# Design review: a nanobody against a MerR family regulator

The starting design was a 122-residue nanobody (VHH) that rested its CDR2 loop against a MerR family transcriptional regulator from Pseudomonadota. The target sequence may represent a single domain of that protein.

Starting design: QVQLQESGGGLVQAGGSLRLSCAASGNLRSNNAMGWYRQAPGKEREFVAGIGRYGTTDYADSVKGRFTISRDNAKNTVYLQMNSLKPEDTAVYYCAVIRRLLYLFRGAAEYWGQGTQVTVSS

Target: MENGNRLPQLAICILEEQTQVTLADLCHACAVHAERIIELVDIGLLEPRGREPARWRFSGASLQRARRALRLQRDIGVDLAGAALALELLDEIESLRARLRALGGE

Backbone model:
């Protein structure tokens, strides 16, 4: 029962999620100027594909990451470095939780 | 491996200017930040200025408004323009590569240059 019809749909979903968001799209979605997004890239919180800002492509995950970082700054008052640290720690927590689930300990 | 070579240090009168350069060679990651630290005799090495690949900058409060960091990505070179120099700016200035954004402004440097002496006389 190989299901060949699943592969094209999965590939489309992966492609749509990976690299469709431009700098302009991100600025619009986050209601910020390009300078703010460029800072997020410079500090490494976002990692777009492309060498120059005009040609950057971000994933949908990067969009969500940017929104979370900006909300931390606005709502809690952490600076940009603090928001980046918080998101890195949250990533590590999720990674550790995934490993714990794999060991059966949830 | 990354190697860093500083230049531009020297003796200058108070109120004068110097421009430091640092050329990086080796396998520098495209997203590395670069910066300058300094160490005066008997003191701990302190952060002076840093710059990300796309131009985000940070400065120690003691140099803000007097020093300007800039970067030429094509040459893998970072510059520190130091204006209105004071005797307390006397130190060995070290170029550094900062591995991650989390450490851009406060992080541990991954690679260090050999340093260049800056001496500001009254």
């Amino acid at each position: 029962m190989e299901n060949g019809n699943r592969l094209p749909q999965l590939a489309i979903c992966i492609l749509e999620e990976q690299t469709q968001v431009t700098l302009a799209d991100l600025c619009h979605a986050c209601a910020v100027h390009a300078e703010r997004i460029i800072e997020l890239v410079d500090i490494g919180l976002l990692e777009p594909r492309g060498r120059e800002p005009a040609r950057w492509r971000f994933s949908g995950a990067s969009l969500q990451r940017a929104r979370r970082a900006l909300r931390l700054q606005r709502d809690i008052g952490v600076d940009l470095a603090g928001a980046a640290l918080a998101l890195e720690l949250l990533d590590e927590i999720e990674s550790l939780r995934a490993r714990l689930r794999a060991l059966g300990g949830e | 491996q990354v190697q860093l070579q500083e230049s531009g240090g020297g003796l200058v009168q108070a109120g004068g200017s110097l421009r430091l350069s640092c050329a990086a060679s080796g396998n520098l990651r495209s997203n590395n930040a670069m910066g300058w630290y300094r160490q005066a005799p008997g003191k701990e090495r302190e952060f002076v200025a840093g710059i990300g690949r796309y131009g985000t900058t940070d400065y120690a409060d003691s140099v803000k408004g007097r020093f300007t960091i800039s970067r030429d990505n094509a040459k893998n070179t970072v510059y520190l323009q130091m204006n209105s120099l004071k005797p307390e700016d006397t130190a060995v200035y070290y170029c550094a590569v900062i591995r991650r954004l989390l450490y851009l402004f406060r992080g541990a440097a991954e690679y260090w240059g050999q340093g260049t002496q800056v001496t500001v006389s009254s």

With residues numbered sequentially along each chain, rather than by an antibody scheme, the contact ran from binder R53 to T56. The backbone of this stretch hydrogen-bonded to the target's D42, an acidic residue on a helix, as did the side chain of T56. Binder Y54 lay against the neighbouring, largely nonpolar surface.

All structures and outcomes described here are computed predictions that have not been checked by experiment. Each design was made from, and compared with, the best one so far, called the reference.

## 1. R53→K

Binder R53 in CDR2 bonded to target D42 through its backbone and held its positive charge near target R51. Replacing it with lysine left predicted affinity about the same, and the starting design remained the reference.

K53 kept the backbone bond and no longer sat close to R51. That repulsion was probably minor, since relieving it brought no clear benefit.

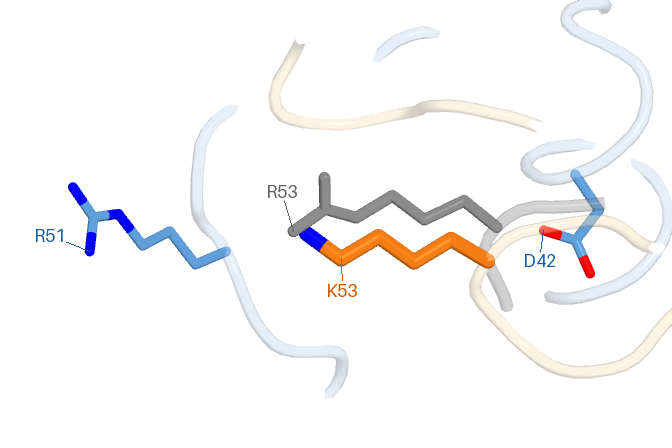
R53→K, with the old side chain in gray, the new one in orange, and target D42 and R51 in blue. Only one of the repeated predictions is pictured each time, with dashes for its possible hydrogen bonds; the text follows the consensus of the predictions, so the two can differ.

## 2. Y54→W

Tryptophan replaced binder Y54, which lay against target I38, V41, D42, P53 and W56 and hydrogen-bonded to the backbone of target R51. The predicted effect was neutral, so the mutation was not kept.

W54 retained the backbone bond to D42 and touched target D42, E52, P53 and W56, but lost I38, V41 and the R51 bond. Binder N31 gained a hydrogen bond to the backbone of target V41, and these exchanges may have cancelled out.

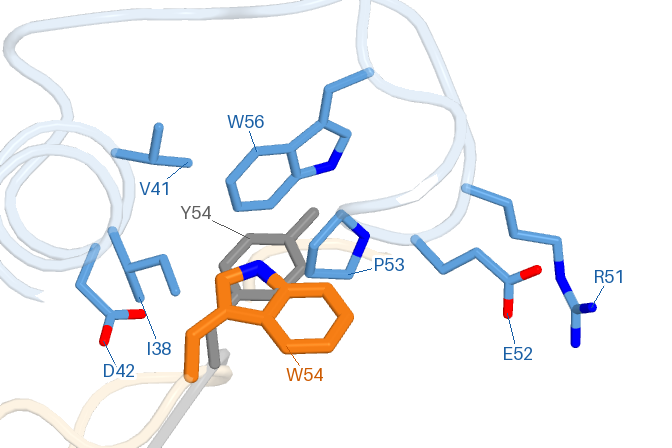
Y54→W among target I38, V41, D42, R51, E52, P53 and W56.

## 3. F105→Q

Binder F105 in CDR3, which only grazed target I43, became glutamine. This design was predicted to bind about as tightly as the reference and was set aside.

Q105 made no lasting contact, which suggests that the aromatic ring had contributed little.

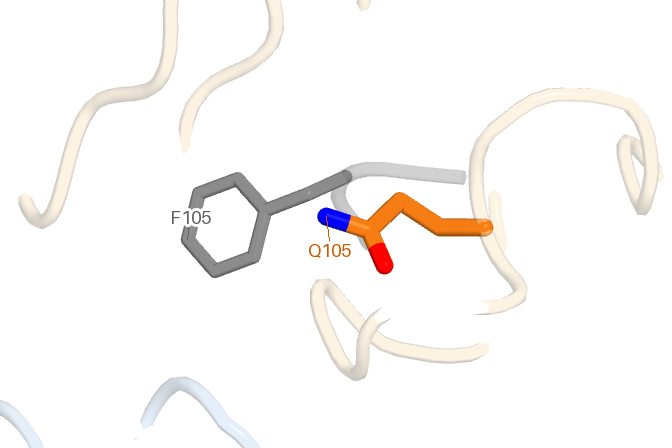
F105→Q, with the old binder laid onto the new pose and no target residue near enough to draw.

## 4. D58→F and F105→L

Binder D58 in CDR2, which had no stable target contact, became phenylalanine, while F105, at the edge of target I43, became leucine. Predicted affinity increased, and this design became the reference.

F58 settled against target I43, L80 and A81, whereas L105 only brushed A81. Binder L102 also gained a backbone-to-backbone hydrogen bond with target I43 and packing against A84. Covering a hydrophobic patch with a ring in place of a carboxylate is a plausible explanation, although neither mutation was tested alone.

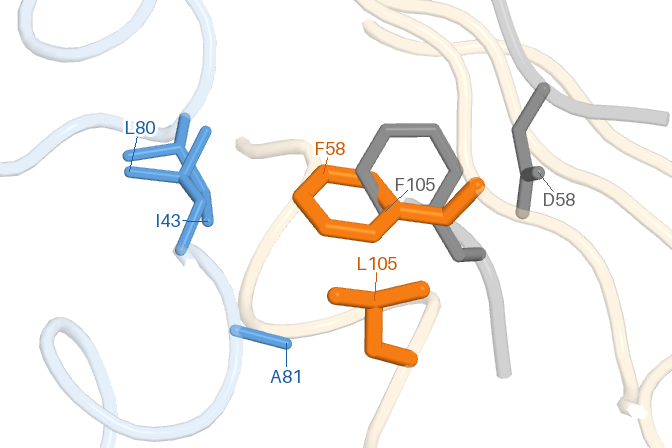
D58→F and F105→L beside target I43, L80 and A81.

## 5. R100→V

Valine replaced binder R100 in CDR3, which touched target G44 and formed a salt bridge with E47. There was no appreciable change in predicted affinity, and the reference kept its arginine.

V100 leaned on target I43 instead, and binder Y54 recovered a contact with target P53 that had lapsed in design 4. The nonpolar packing may have offset the lost salt bridge.

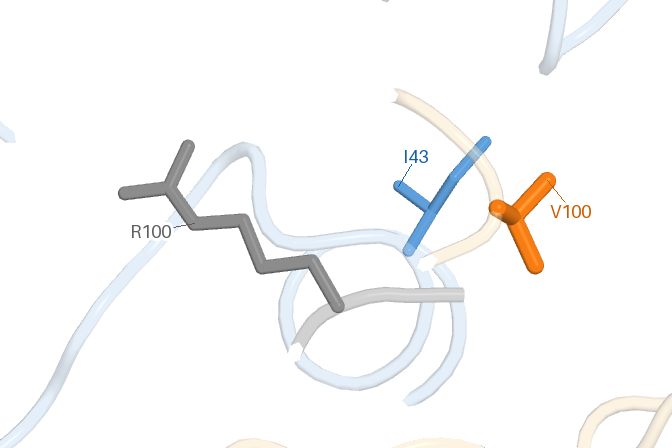
R100→V near target I43, with the old binder laid onto the new pose.

## 6. Y54→I

In the reference, binder Y54 contacted target I38, V41, D42 and W56 and bonded to the R51 backbone. With isoleucine there, the nanobody was predicted to bind more weakly, so tyrosine stayed.

I54 still reached I38, D42 and W56 and kept its backbone bond to D42, but lost V41 and the R51 bond. Hydrophobicity alone seemed insufficient, as isoleucine has neither the reach of the ring nor its hydroxyl.

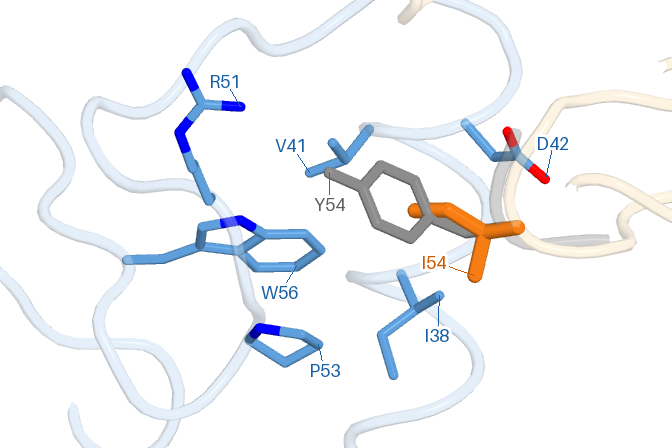
Y54→I with target I38, V41, D42, R51, P53 and W56.

## 7. R29→E and Y103→G

Binder R29 in CDR1, with no persistent target contact, became glutamate, and Y103 in CDR3, which skimmed target E88, became glycine. Together they had a neutral predicted effect and were not carried forward.

Neither new residue engaged the target, though binder Y54 regained target P53. Both positions appeared peripheral to the interface.

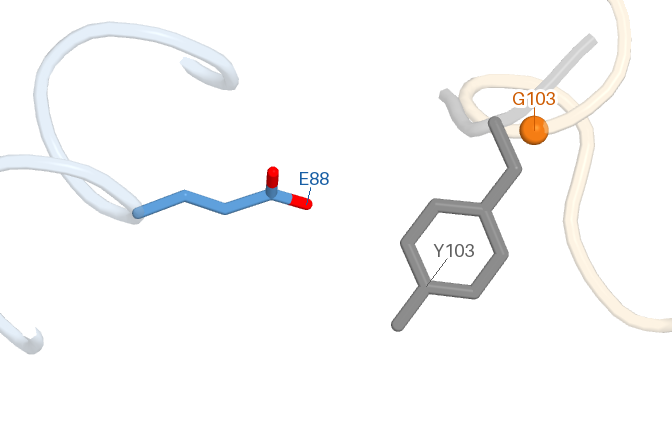
Y103→G beside target E88.

## 8. G52→L and R106→H

Leucine replaced binder G52, which lightly touched target D42, and histidine replaced binder R106, which had no settled contact. Predicted affinity decreased sharply, and the reference stood.

The nanobody could not be placed reliably on the target, so no new contacts could be assigned. A side chain at position 52 may have crowded the loop around D42, but its effect could not be separated from that of R106→H.

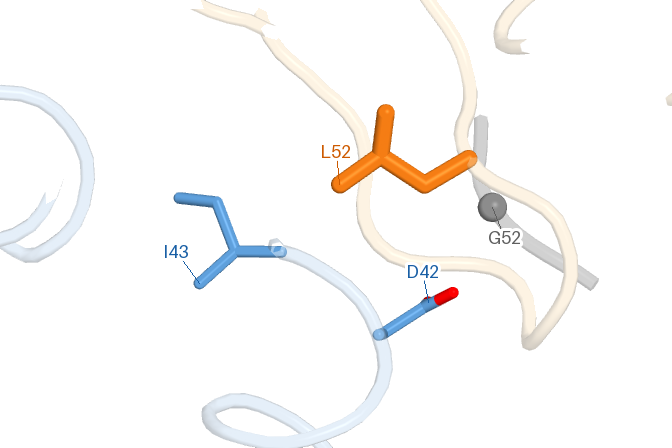
G52→L next to target D42 and I43.

## 9. G52→H and R100→Y

Binder G52, just within reach of target D42, became histidine, and binder R100, the partner of target G44 and E47, became tyrosine. The predicted effect was strongly negative, and both mutations were dropped.

Again, no trustworthy binding arrangement emerged. The loss of glycine, shared with design 8, pointed toward crowding at position 52, although the tyrosine could also have contributed.

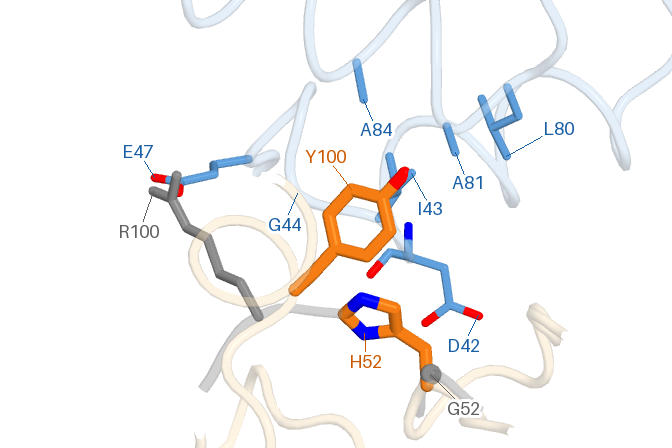
G52→H and R100→Y laid onto the earlier design's pose, with target residues including D42, I43, G44 and E47.

## 10. R100→H

Histidine took the place of binder R100, which lay on target G44 and paired with the charge of E47. Predicted affinity held roughly level, leaving the reference unchanged.

H100 touched both residues and hydrogen-bonded to E47. Binder L101 gained a backbone-to-backbone bond with target D42, while binder L102 and Y54 picked up target I43 and P53, respectively. As in design 5, other contacts seemed able to stand in for the salt bridge.

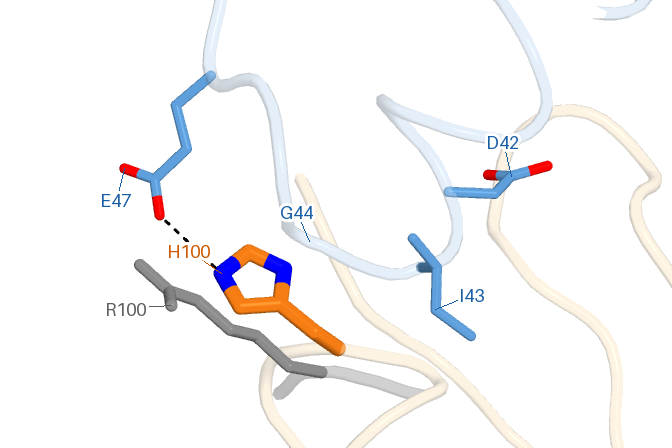
R100→H with target D42, I43, G44 and E47.

## 11. R106→T

Binder R106 in CDR3, which had no consistent partner on the target, became threonine. The design was predicted to bind more weakly and was not kept.

T106 had no partner either, and binder L101 gained packing against target D42, so the contacts did not explain the decrease. One possibility is that arginine offered longer-range attraction to acidic target residues such as E88.

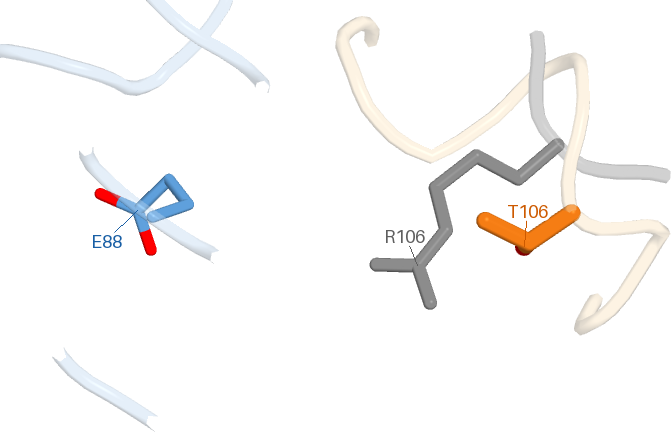
R106→T near target E88.

## 12. Y54→K

Lysine replaced binder Y54, whose ring met target I38, V41, D42 and W56 and which bonded to the R51 backbone. A large decrease in predicted affinity followed, and tyrosine was retained.

K54 kept only its packing and backbone bond with D42, while binder T56 gained contact with target I43. A flexible, charged chain was probably a poor cover for this nonpolar surface, especially near the positive target R51.

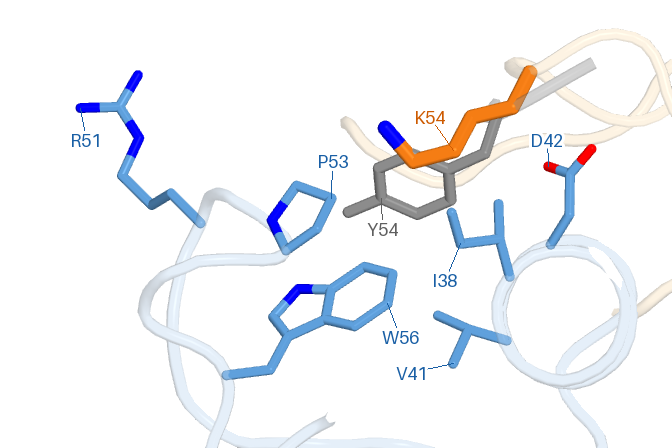
Y54→K among target I38, V41, D42, R51, P53 and W56.

## 13. Y54→D

The same tyrosine, spanning the surface from target I38 to W56, became aspartate. This nanobody was predicted to bind far more weakly, so the reference stayed in place.

Its position on the target was too uncertain to interpret. Aspartate is likely too short and polar to replace the ring, and it would bring a negative charge close to target D42.

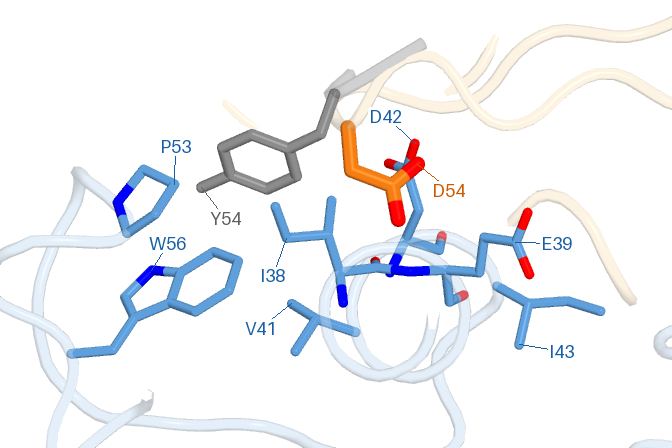
Y54→D laid onto the earlier design's pose, with target residues including I38, V41, D42, P53 and W56.

## 14. G52→W

Binder G52, in marginal contact with target D42, was mutated to tryptophan. The predicted effect was negative, and glycine stayed.

W52 pressed against target D42 and I43 and bonded to the D42 backbone, and binder Y54 regained target P53. However, binder R100 lost its salt bridge to target E47, and binder L102 lost its bond to I43 and its packing on A84. The added bulk apparently made local contacts at the cost of unseating CDR3.

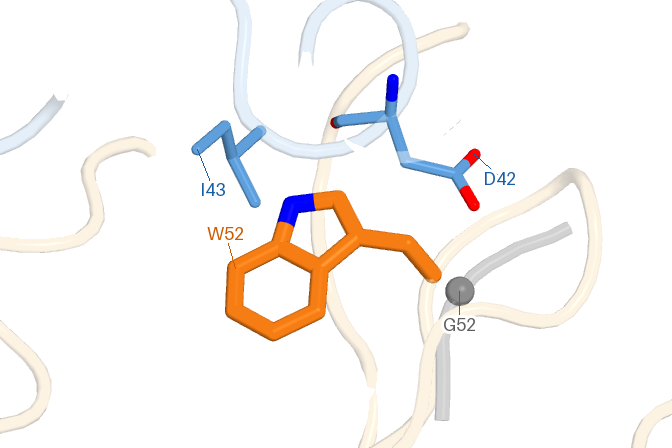
G52→W against target D42 and I43.

## 15. R106→D

Aspartate reversed the charge of binder R106, which had no regular target contact. Predicted affinity decreased, and the mutation was discarded.

D106 also stayed clear of the target, so the contacts offered no explanation. Both this design and design 11 were consistent with a useful positive charge here, though an effect on the shape of CDR3 was also possible.

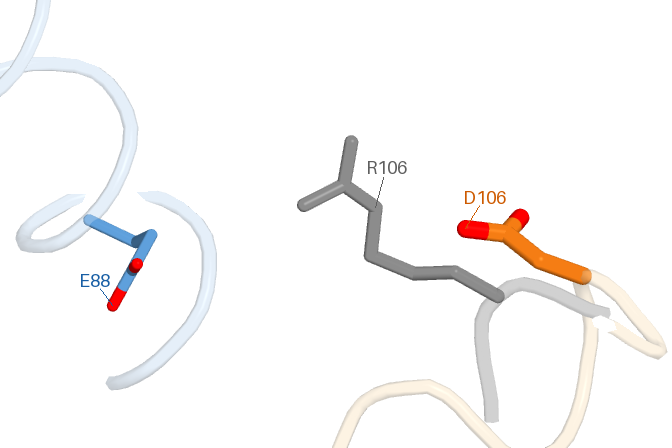
R106→D near target E88.

## 16. I98→A

Binder I98, at the base of CDR3 and without a stable target contact, was shortened to alanine. The design was predicted to bind more tightly and became the reference, carrying D58→F and F105→L with it.

A98 did not engage the target either, but binder Y54 gained packing on target P53, and binder L102 on target I43. The benefit was probably indirect, with the smaller side chain allowing the loops to settle more closely.

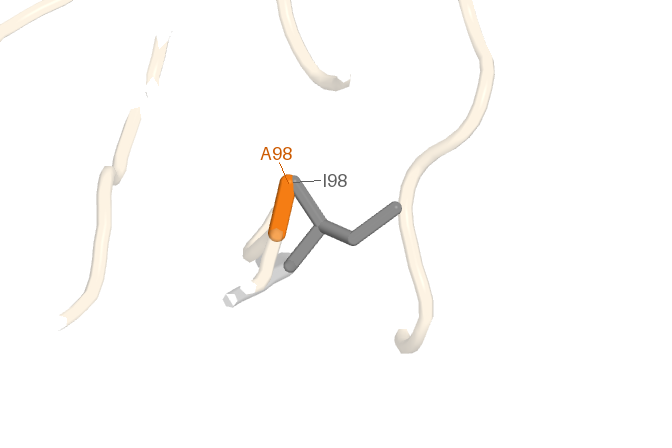
I98→A, with no target residue close enough to draw.

## 17. R100→V

Valine again replaced binder R100, now alongside A98, where the arginine still touched target G44 and formed a salt bridge with E47. The predicted effect was positive, and this design became the reference.

V100 rested on target I43 and G44, while binder R99 took over the salt bridge to E47. Binder L101 and L102 added packing against target D42 and L85, respectively. The same mutation had been neutral in design 5, which differed only at position 98. Alanine there may have let CDR3 gain nonpolar contact without leaving E47 unpaired.

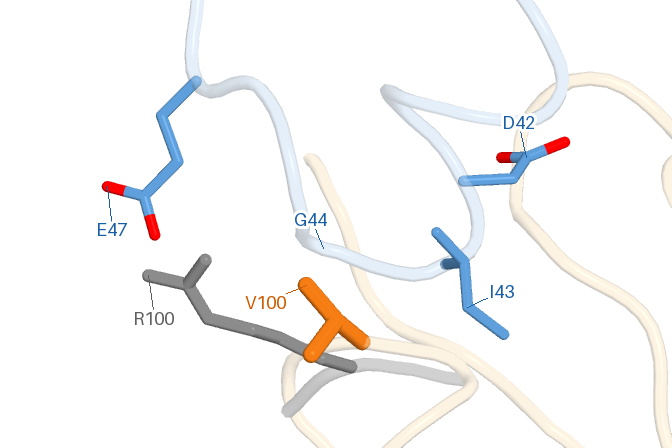
R100→V with target D42, I43, G44 and E47.

## 18. Y54→I

Isoleucine was tried again at binder Y54, which now lay against target V41, D42, R51, P53 and W56 and bonded to the R51 backbone. Predicted affinity decreased greatly, and the reference kept its tyrosine.

I54 touched target I38, D42 and W56 and kept the backbone bond to D42, but lost V41, R51 and P53. In CDR3, V100 lost target I43, and L101 lost both its backbone bond and its packing with D42. This spread to another loop may explain why the penalty exceeded that in design 6.

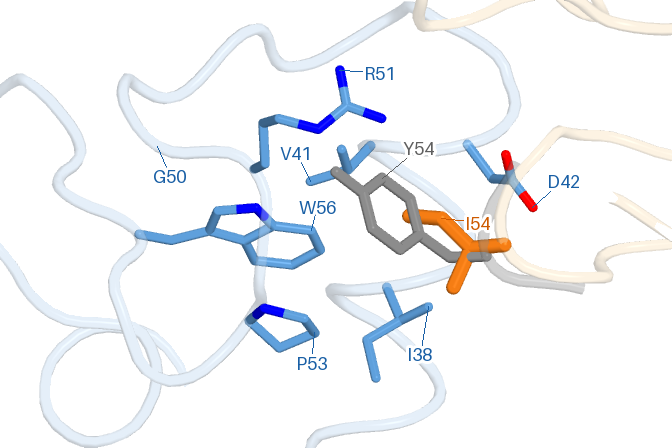
Y54→I among target I38, V41, D42, G50, R51, P53 and W56.

## The final design and what the target favors

The best design overall was design 17, carrying D58→F, I98→A, R100→V and F105→L. It was predicted to bind far more tightly than the starting design, and its interface was modelled with confidence.

Final design: QVQLQESGGGLVQAGGSLRLSCAASGNLRSNNAMGWYRQAPGKEREFVAGIGRYGTTFYADSVKGRFTISRDNAKNTVYLQMNSLKPEDTAVYYCAVARVLLYLLRGAAEYWGQGTQVTVSS

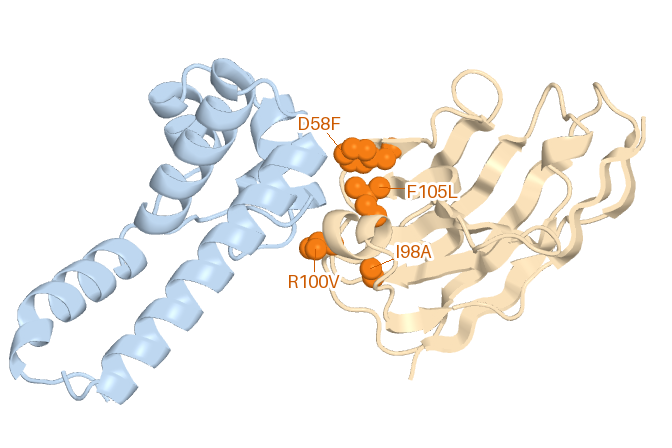
The final complex, with the target in pale blue, the binder in pale orange and the side chains that differ from the start as orange spheres.

The predictions favored a binder that surrounded target D42 with hydrogen bonds from the backbone of residues 53 to 56 and the side chain of T56. Binder position 54 called for a large aromatic residue, with tyrosine and tryptophan comparable in the starting design. Binder F58 covered the hydrophobic patch of target I43, L80 and A81, although its benefit was seen only together with L105.

In CDR3, the predictions favored a small residue at 98 combined with valine at 100. Binder L101 and L102 bonded to the target backbone at D42 and I43, and L102 extended the packing to target A84, L85 and E88. Arginines flanked this nonpolar stretch: binder R99 paired with target E47, and binder R106, unengaged in earlier references, ended up against target L85 and in a salt bridge with E88.

The models disfavored aliphatic or charged replacements for binder Y54, bulky replacements for G52, and loss of the arginine at 106. They also suggested that a neutral mutation can be worth revisiting once a neighbouring residue has changed.